Target, chromosome replication initiation inhibitor protein: MFLEPKSINGFLAIIDNGNFDKAAKILNITTSALSIRVSSLEKTMGEKLLIRTRPFSLTKAGEIFYEYALEFKKMESSLKQKLNELAE

Starting minibinder: SNLSPEEEARIRGLEPEMERYFNELLNSGLVKDKDPTLQEMVGSLLFDAIDEMVRNGKTPEEAAEILKRALA

This is the structural model for those sequences.
């Protein structure tokens, strides 16, 4: 089972920016593509993470997953920095 | 993806070797103690990194060694 990094980062971008349209613009993708990334993430998890109302809300599973996504972002940043240092 | 059909086929043909080195990384003390959900997120990150390095001409073994150093 793979939790794809782009889907995790898409989920984070929605929460950080408060809506799908703004997050999609920041990621340079369409709102439809961002919606697909979140749906793919939910399918992999077997749980709904967002309720797509206006404004959106997090499910209970979404709140828990957000904690993991924040830790993932720290690890992604650290790995990127280390790989850059090793490439010199 | 801008990969040629030949490059995509080579990457797909490396999945069993990538899976072996990937499991070695996950079973190392570097990752082993993390929550299962976080382990899967890290696993996806490592897979993407190995895939990119292989696309740039590294063997899966070389890519895994670089990742071991980065995670140390």
């Amino acid at each position: 089972m793979f939790l794809e990094p782009k889907s995790i980062n898409g989920f984070l971008a929605i929460i950080d920016n408060g809506n799908f349209d703004k997050a999609a613009k920041i990621l340079n993708i369409t709102t439809s593509a961002l919606s697909i990334r979140v749906s793919s993430l939910e399918k992999t998890m077997g749980e709904k993470l967002l309720i797509r109302t206006r404004p959106f809300s997090l499910t209970k599973a979404g709140e828990i997953f957000y904690e993991y996504a924040l830790e993932f972002k720290k690890m992604e940043s650290s790995l990127k920095q280390k790989l850059n240092e090793l490439a010199e | 993806s801008n990969l040629s059909p030949e490059e995509e086929a080579r990457i797909r043909g490396l999945e069993p070797e990538m899976e072996r080195y990937f499991n070695e990384l996950l079973n190392s003390g570097l990752v082993k103690d993390k929550d299962p959900t976080l382990q899967e997120m890290v696993g996806s990150l490592l897979f993407d990194a190995i895939d990119e390095m292989v696309r740039n001409g590294k063997t899966p073994e070389e890519a895994a060694e670089i990742l071991k150093r980065a995670l140390a």

All structures and outcomes here are computed predictions, not experimental measurements.

## Mutant 1: S44G

Q: Binder S44, in helix 2, hydrogen-bonds to the backbone of target L3 and rests against P5. Does S44G sacrifice binding strength?

A: No, predicted strength improves, and this mutant becomes the parent. G44 only grazes target F2, L3 and P5, but binder E40 gains a backbone-to-backbone hydrogen bond with target L3. Target F2 exchanges its contact with binder F47 for one with L26. Removing the side chain probably lets the target's N-terminal segment settle more closely against the helix.

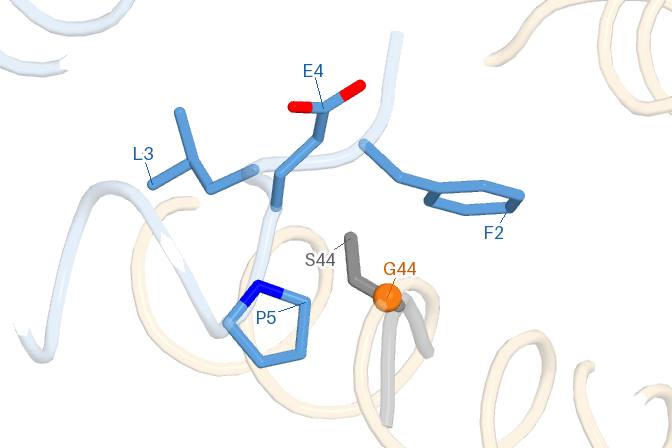
S44G beside target F2, L3, E4 and P5, with the old side chain in gray, the new residue in orange and target residues in blue. Each close-up shows one of several predicted models, with close polar atoms joined by dashes; only those that persist from model to model count as bonds in the text.

## Mutant 2: L26F+A70L

Q: Binder L26, in helix 1, contacts target F2, while binder A70, in helix 3, skims target L79, K82, L83 and L86. Does L26F+A70L make the binder less effective?

A: No, it is predicted to be about equally effective, and the parent stays. L70 lies against target K82, L83 and L86, but F26 has no lasting target contact, and binder L45 loses target L79. Gains and losses may cancel.

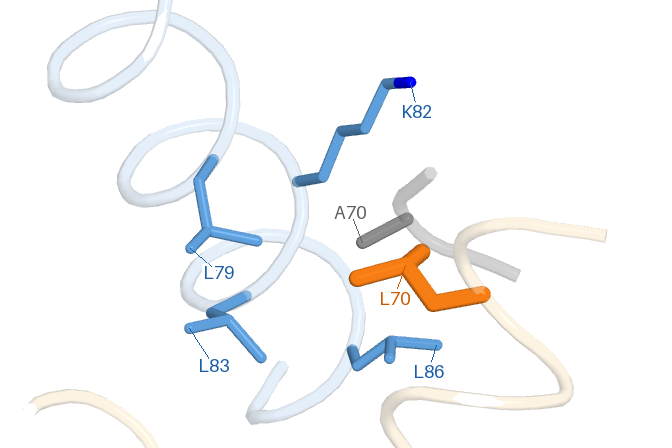
A70L with target L79, K82, L83 and L86.

## Mutant 3: E40L+M41L

Q: In binder helix 2, E40 touches target L3 and bonds to its backbone, while M41 nestles among target L3, I8, F65, Y68 and F72. Does E40L+M41L enhance binding?

A: No, modelled binding is essentially unaltered, so neither mutation is kept. Both leucines retain the old contacts, although binder F22 and L26 lose target F2. The backbone bond needs no glutamate, and leucine seems a reasonable substitute for methionine in a hydrophobic pocket.

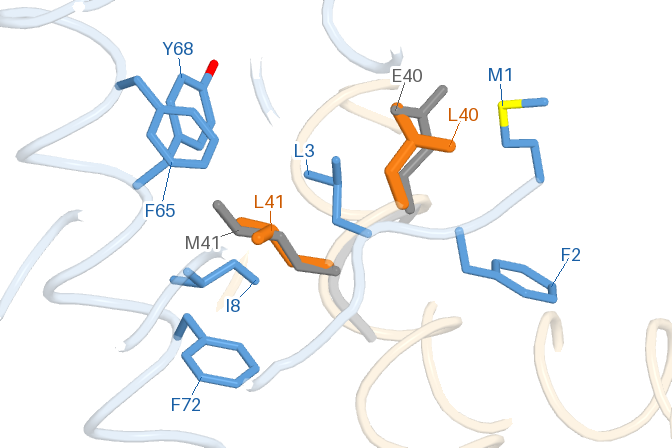
E40L+M41L with target M1, F2, L3, I8, F65, Y68 and F72.

## Mutant 4: E8D+T37I

Q: Binder E8, in helix 1, meets target F2, and binder T37, in helix 2, meets target Y68. Does E8D+T37I cost binding strength?

A: No, predicted strength is roughly preserved, and the parent is unchanged. I37 reaches target M45 and F65 as well as Y68, while the shorter D8 loses its contact. Binder L38 trades target Y68 for M75. The added nonpolar contact may be worth little, or may be offset by the losses.

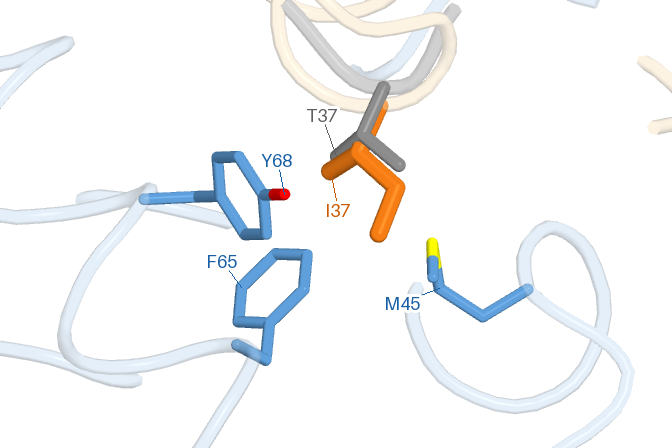
T37I with target M45, F65 and Y68.

## Mutant 5: F22V

Q: Binder F22, in helix 1, lies against target F2. Does F22V render the binder less effective?

A: No, it is predicted to be far more effective, and this becomes the parent. V22 still contacts target F2. Elsewhere, binder M53 gains target L83 and binder L45 loses target L79. A smaller side chain may accommodate the target's ring more comfortably, but the contacts alone do not explain so large a gain.

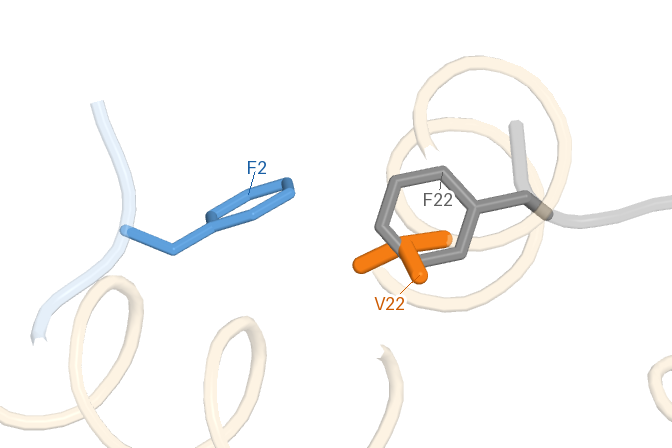
F22V with target F2.

## Mutant 6: D35Y+G43M

Q: Binder D35, in a loop, leans on target Y68 and hydrogen-bonds to it. Binder G43, in helix 2, just brushes target F2. Does D35Y+G43M enhance binding?

A: No, it greatly reduces predicted binding, and the parent stands. Y35 contacts target M75, and the hydrogen bond is gone. M43 meets target F2, which loses binder V22 and L26. Binder T37 also loses target Y68, though binder L45 regains target L79. The missing bond, crowding near target F2, or both could be responsible.

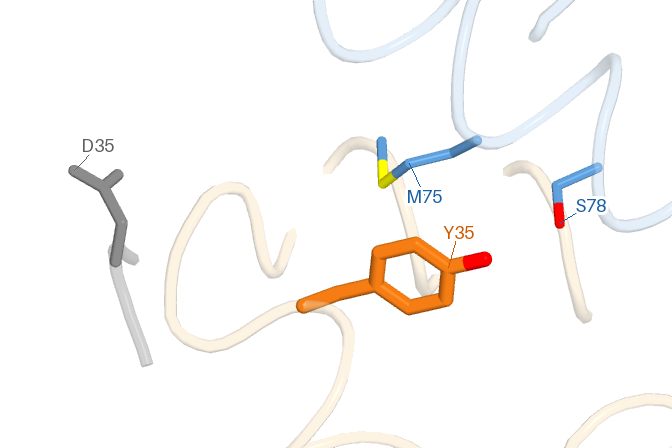
D35Y with target M75 and S78, the old binder overlaid on the new pose.

## Mutant 7: E24A

Q: Binder E24, in helix 1, makes no consistent contact with the target. Does E24A sacrifice binding strength?

A: No, computed strength holds about level, and the mutation is not carried forward. A24 does not engage the target either, which probably explains why removing the charge matters so little.

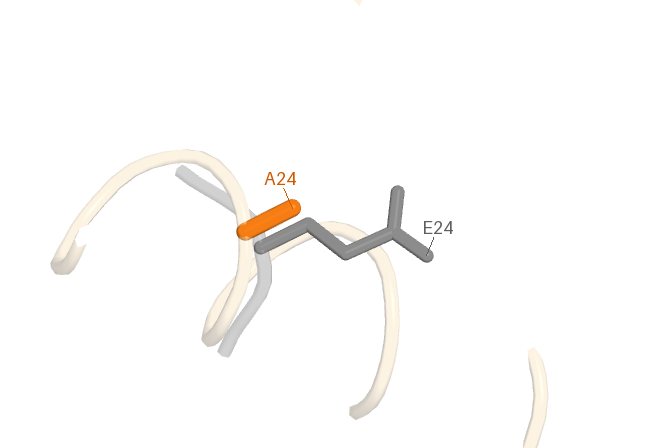
E24A, with no target residue near enough to draw.

## Mutant 8: N23V

Q: Binder N23, in helix 1, has only glancing contact with target F2. Does N23V leave the binder less effective?

A: No, it is about equally effective in the prediction, and the parent stays. V23 touches target F2 just as lightly. A more hydrophobic side chain apparently adds little unless it also makes closer contact.

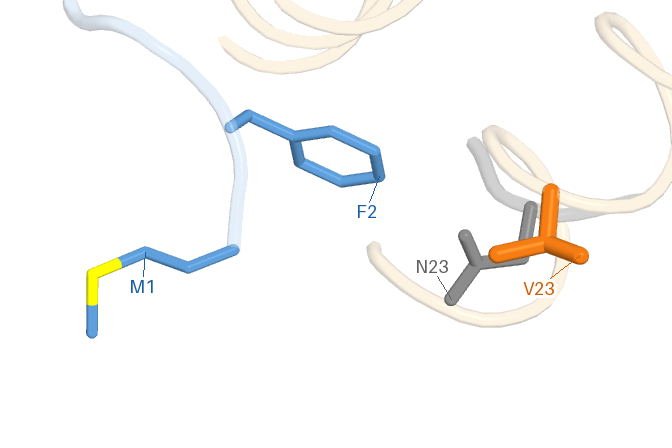
N23V with target M1 and F2.

## Mutant 9: R69K

Q: Binder R69, in helix 3, rests on target L86. Does R69K improve binding?

A: No, predicted binding is much the same, so R69 remains. Lysine keeps the positive charge but scarcely reaches target L86, suggesting that this peripheral contact contributes little.

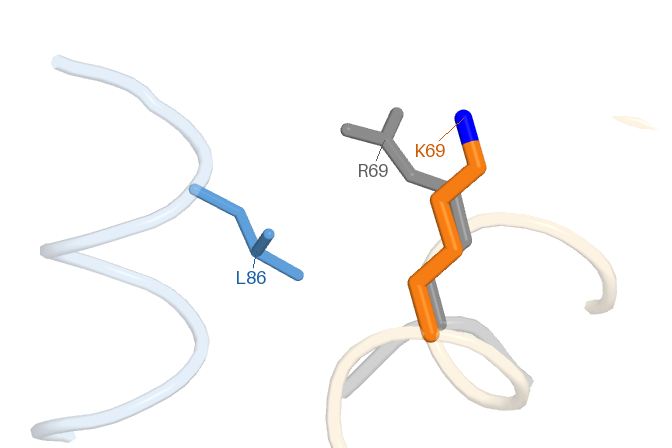
R69K with target L86.

## Mutant 10: E40M+M53V

Q: In binder helix 2, E40 contacts target L3 and shares a backbone hydrogen bond with it, while M53 touches target L83. Does E40M+M53V give up binding strength?

A: Yes, predicted strength falls, and the pair is dropped. M40 keeps both interactions and adds target M1, and binder M41 and L45 gain target A69 and L79, respectively. V53, however, no longer reaches the target. Losing target L83 may outweigh the additions, although neither mutation is tested alone.

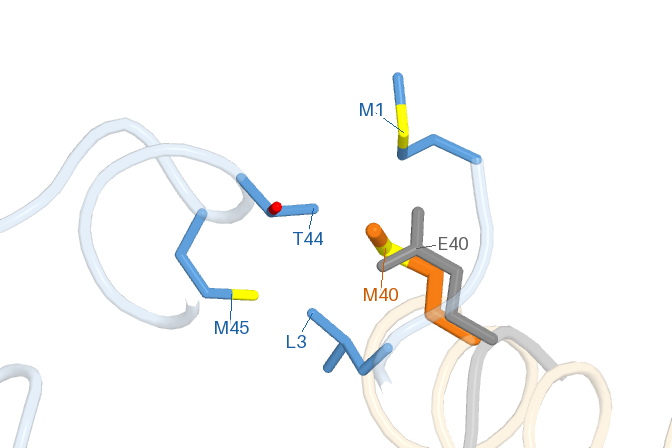
E40M with target M1, L3, T44 and M45.

## Mutant 11: T37I+A64Y

Q: In this parent, binder T37 contacts target F65 and Y68, while binder A64, in helix 3, has no regular target partner. Does T37I+A64Y make the binder less effective?

A: No, the modelled binder is about as effective, and the parent is retained. I37 contacts only target Y68, and Y64 stays off the interface. Neither larger side chain finds a new partner, which may account for the flat result.

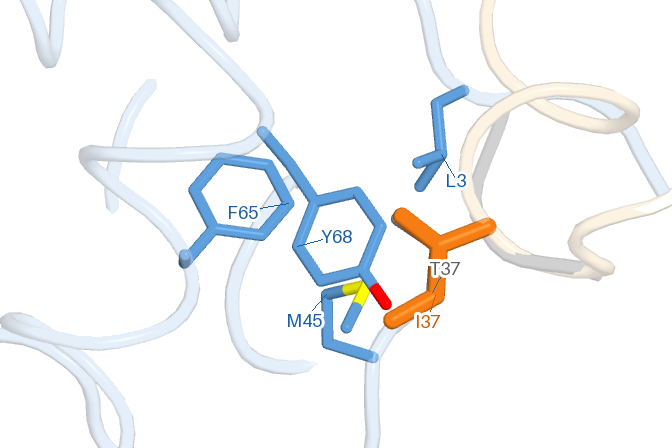
T37I with target L3, M45, F65 and Y68.

## Mutant 12: T37L

Q: Binder T37 sits early in helix 2, against target F65 and Y68. Does T37L enhance binding?

A: No, computed binding hardly changes, and the parent stays. L37 keeps both partners and adds target M45. Binder M41 gains target A69, and binder L45 and L67 gain target L79, while L45 loses target M75. The site seems to accept a larger nonpolar residue, but extra contacts need not mean stronger predicted binding.

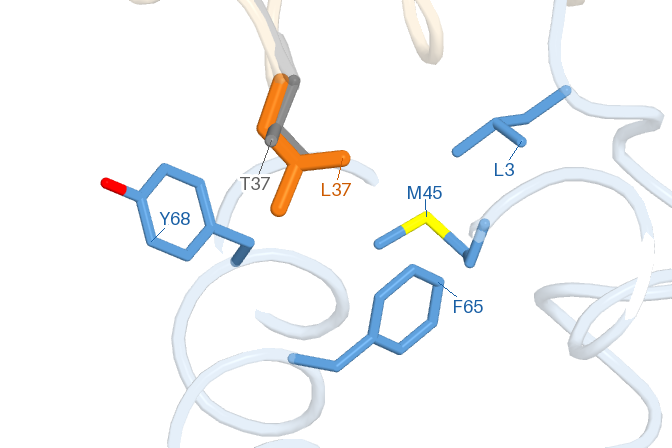
T37L with target L3, M45, F65 and Y68.

## Mutant 13: T37I+V42M

Q: Along binder helix 2, T37 touches target F65 and Y68, and V42 touches target M75. Does T37I+V42M sacrifice binding strength?

A: No, predicted strength improves, and both mutations enter the parent. I37 contacts target M45 and Y68, and M42 stays on target M75. T37I brought no gain in its earlier pairings, which hints that a longer residue at position 42 fits better against target M75. Still, V42M is not tested alone, so the gain belongs to the pair.

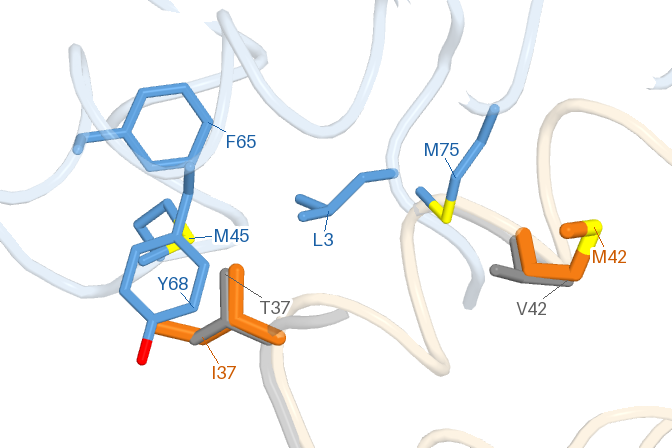
T37I+V42M with target L3, M45, F65, Y68 and M75.

## Mutant 14: M42L

Q: Binder M42 now lies against target M75. Does M42L render the binder less effective?

A: No, it is expected to be about equally effective, and M42 is kept. L42 contacts the same target methionine, so the site probably suits a fairly long hydrophobic side chain without needing sulfur.

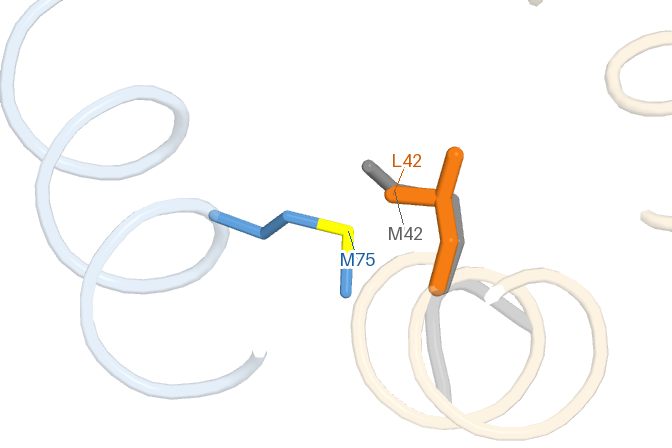
M42L with target M75.

## Mutant 15: I37V+M41Q

Q: In binder helix 2, I37 contacts target M45 and Y68, and M41 sits among target L3, I8, F65, Y68 and F72. Does I37V+M41Q strengthen binding?

A: No, predicted binding drops sharply, and the parent stands. The binder cannot be placed reliably on the target, so its new contacts are unknown. Burying glutamine's polar amide in a hydrophobic pocket is a plausible cause, but a contribution from I37V cannot be excluded.

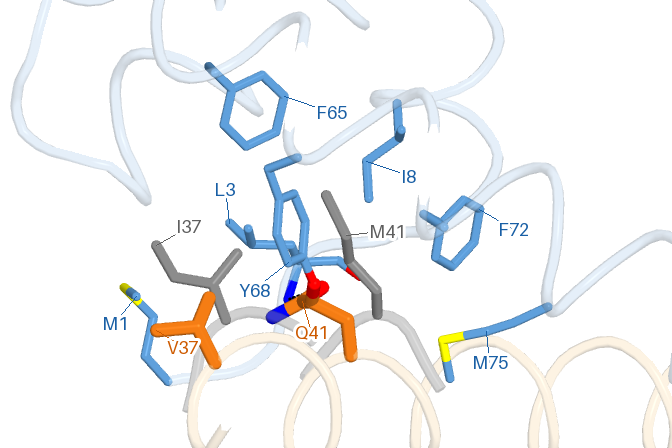
I37V+M41Q with target M1, L3, I8, F65, Y68, F72 and M75.

## Mutant 16: E40L

Q: Binder E40, in helix 2, rests against target L3, and their backbones share a hydrogen bond. Does E40L alone cost binding strength?

A: No, predicted strength is about the same, and the parent keeps E40. L40 preserves both interactions, though binder L26 loses target F2. Because the bond uses main-chain atoms, the side chain's identity probably matters little.

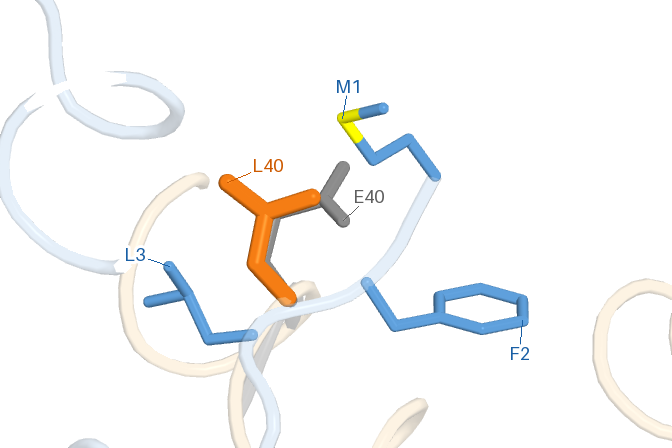
E40L with target M1, F2 and L3.

## What the predictions favor

The best design in the series carries F22V+T37I+V42M+S44G. Its interface is modelled with confidence, and it is predicted to bind far better than the start.

Final sequence: SNLSPEEEARIRGLEPEMERYVNELLNSGLVKDKDPILQEMMGGLLFDAIDEMVRNGKTPEEAAEILKRALA

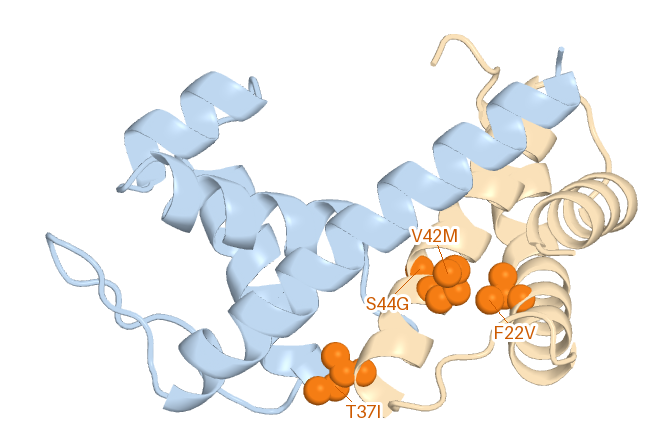
The whole final complex, with the target in pale blue, the binder in pale orange and side chains that differ from the start as orange spheres.

The predictions favor a hydrophobic face on binder helix 2. At its center, M41 sits among target L3, I8, F65, Y68 and F72, and leucine also appears acceptable there. Methionine or leucine at binder position 42 suits target M75, while position 37 accepts threonine, isoleucine or leucine beside target Y68. Binder L38 and L45 extend this face, and binder M53 and L67 reach target L83.

Around the target's N-terminus, the predictions favor leaving room. Glycine at binder position 44 goes with a backbone bond from position 40 to target L3, and valine is much preferred to phenylalanine at position 22, beside target F2. The substitutions tried at binder positions 23, 24 and 69 make little difference.

The changes to avoid come from paired mutations, so each is an inference. The predictions favor keeping binder position 41 nonpolar, position 43 small, position 53 long enough to reach target L83, and D35 hydrogen-bonded to target Y68.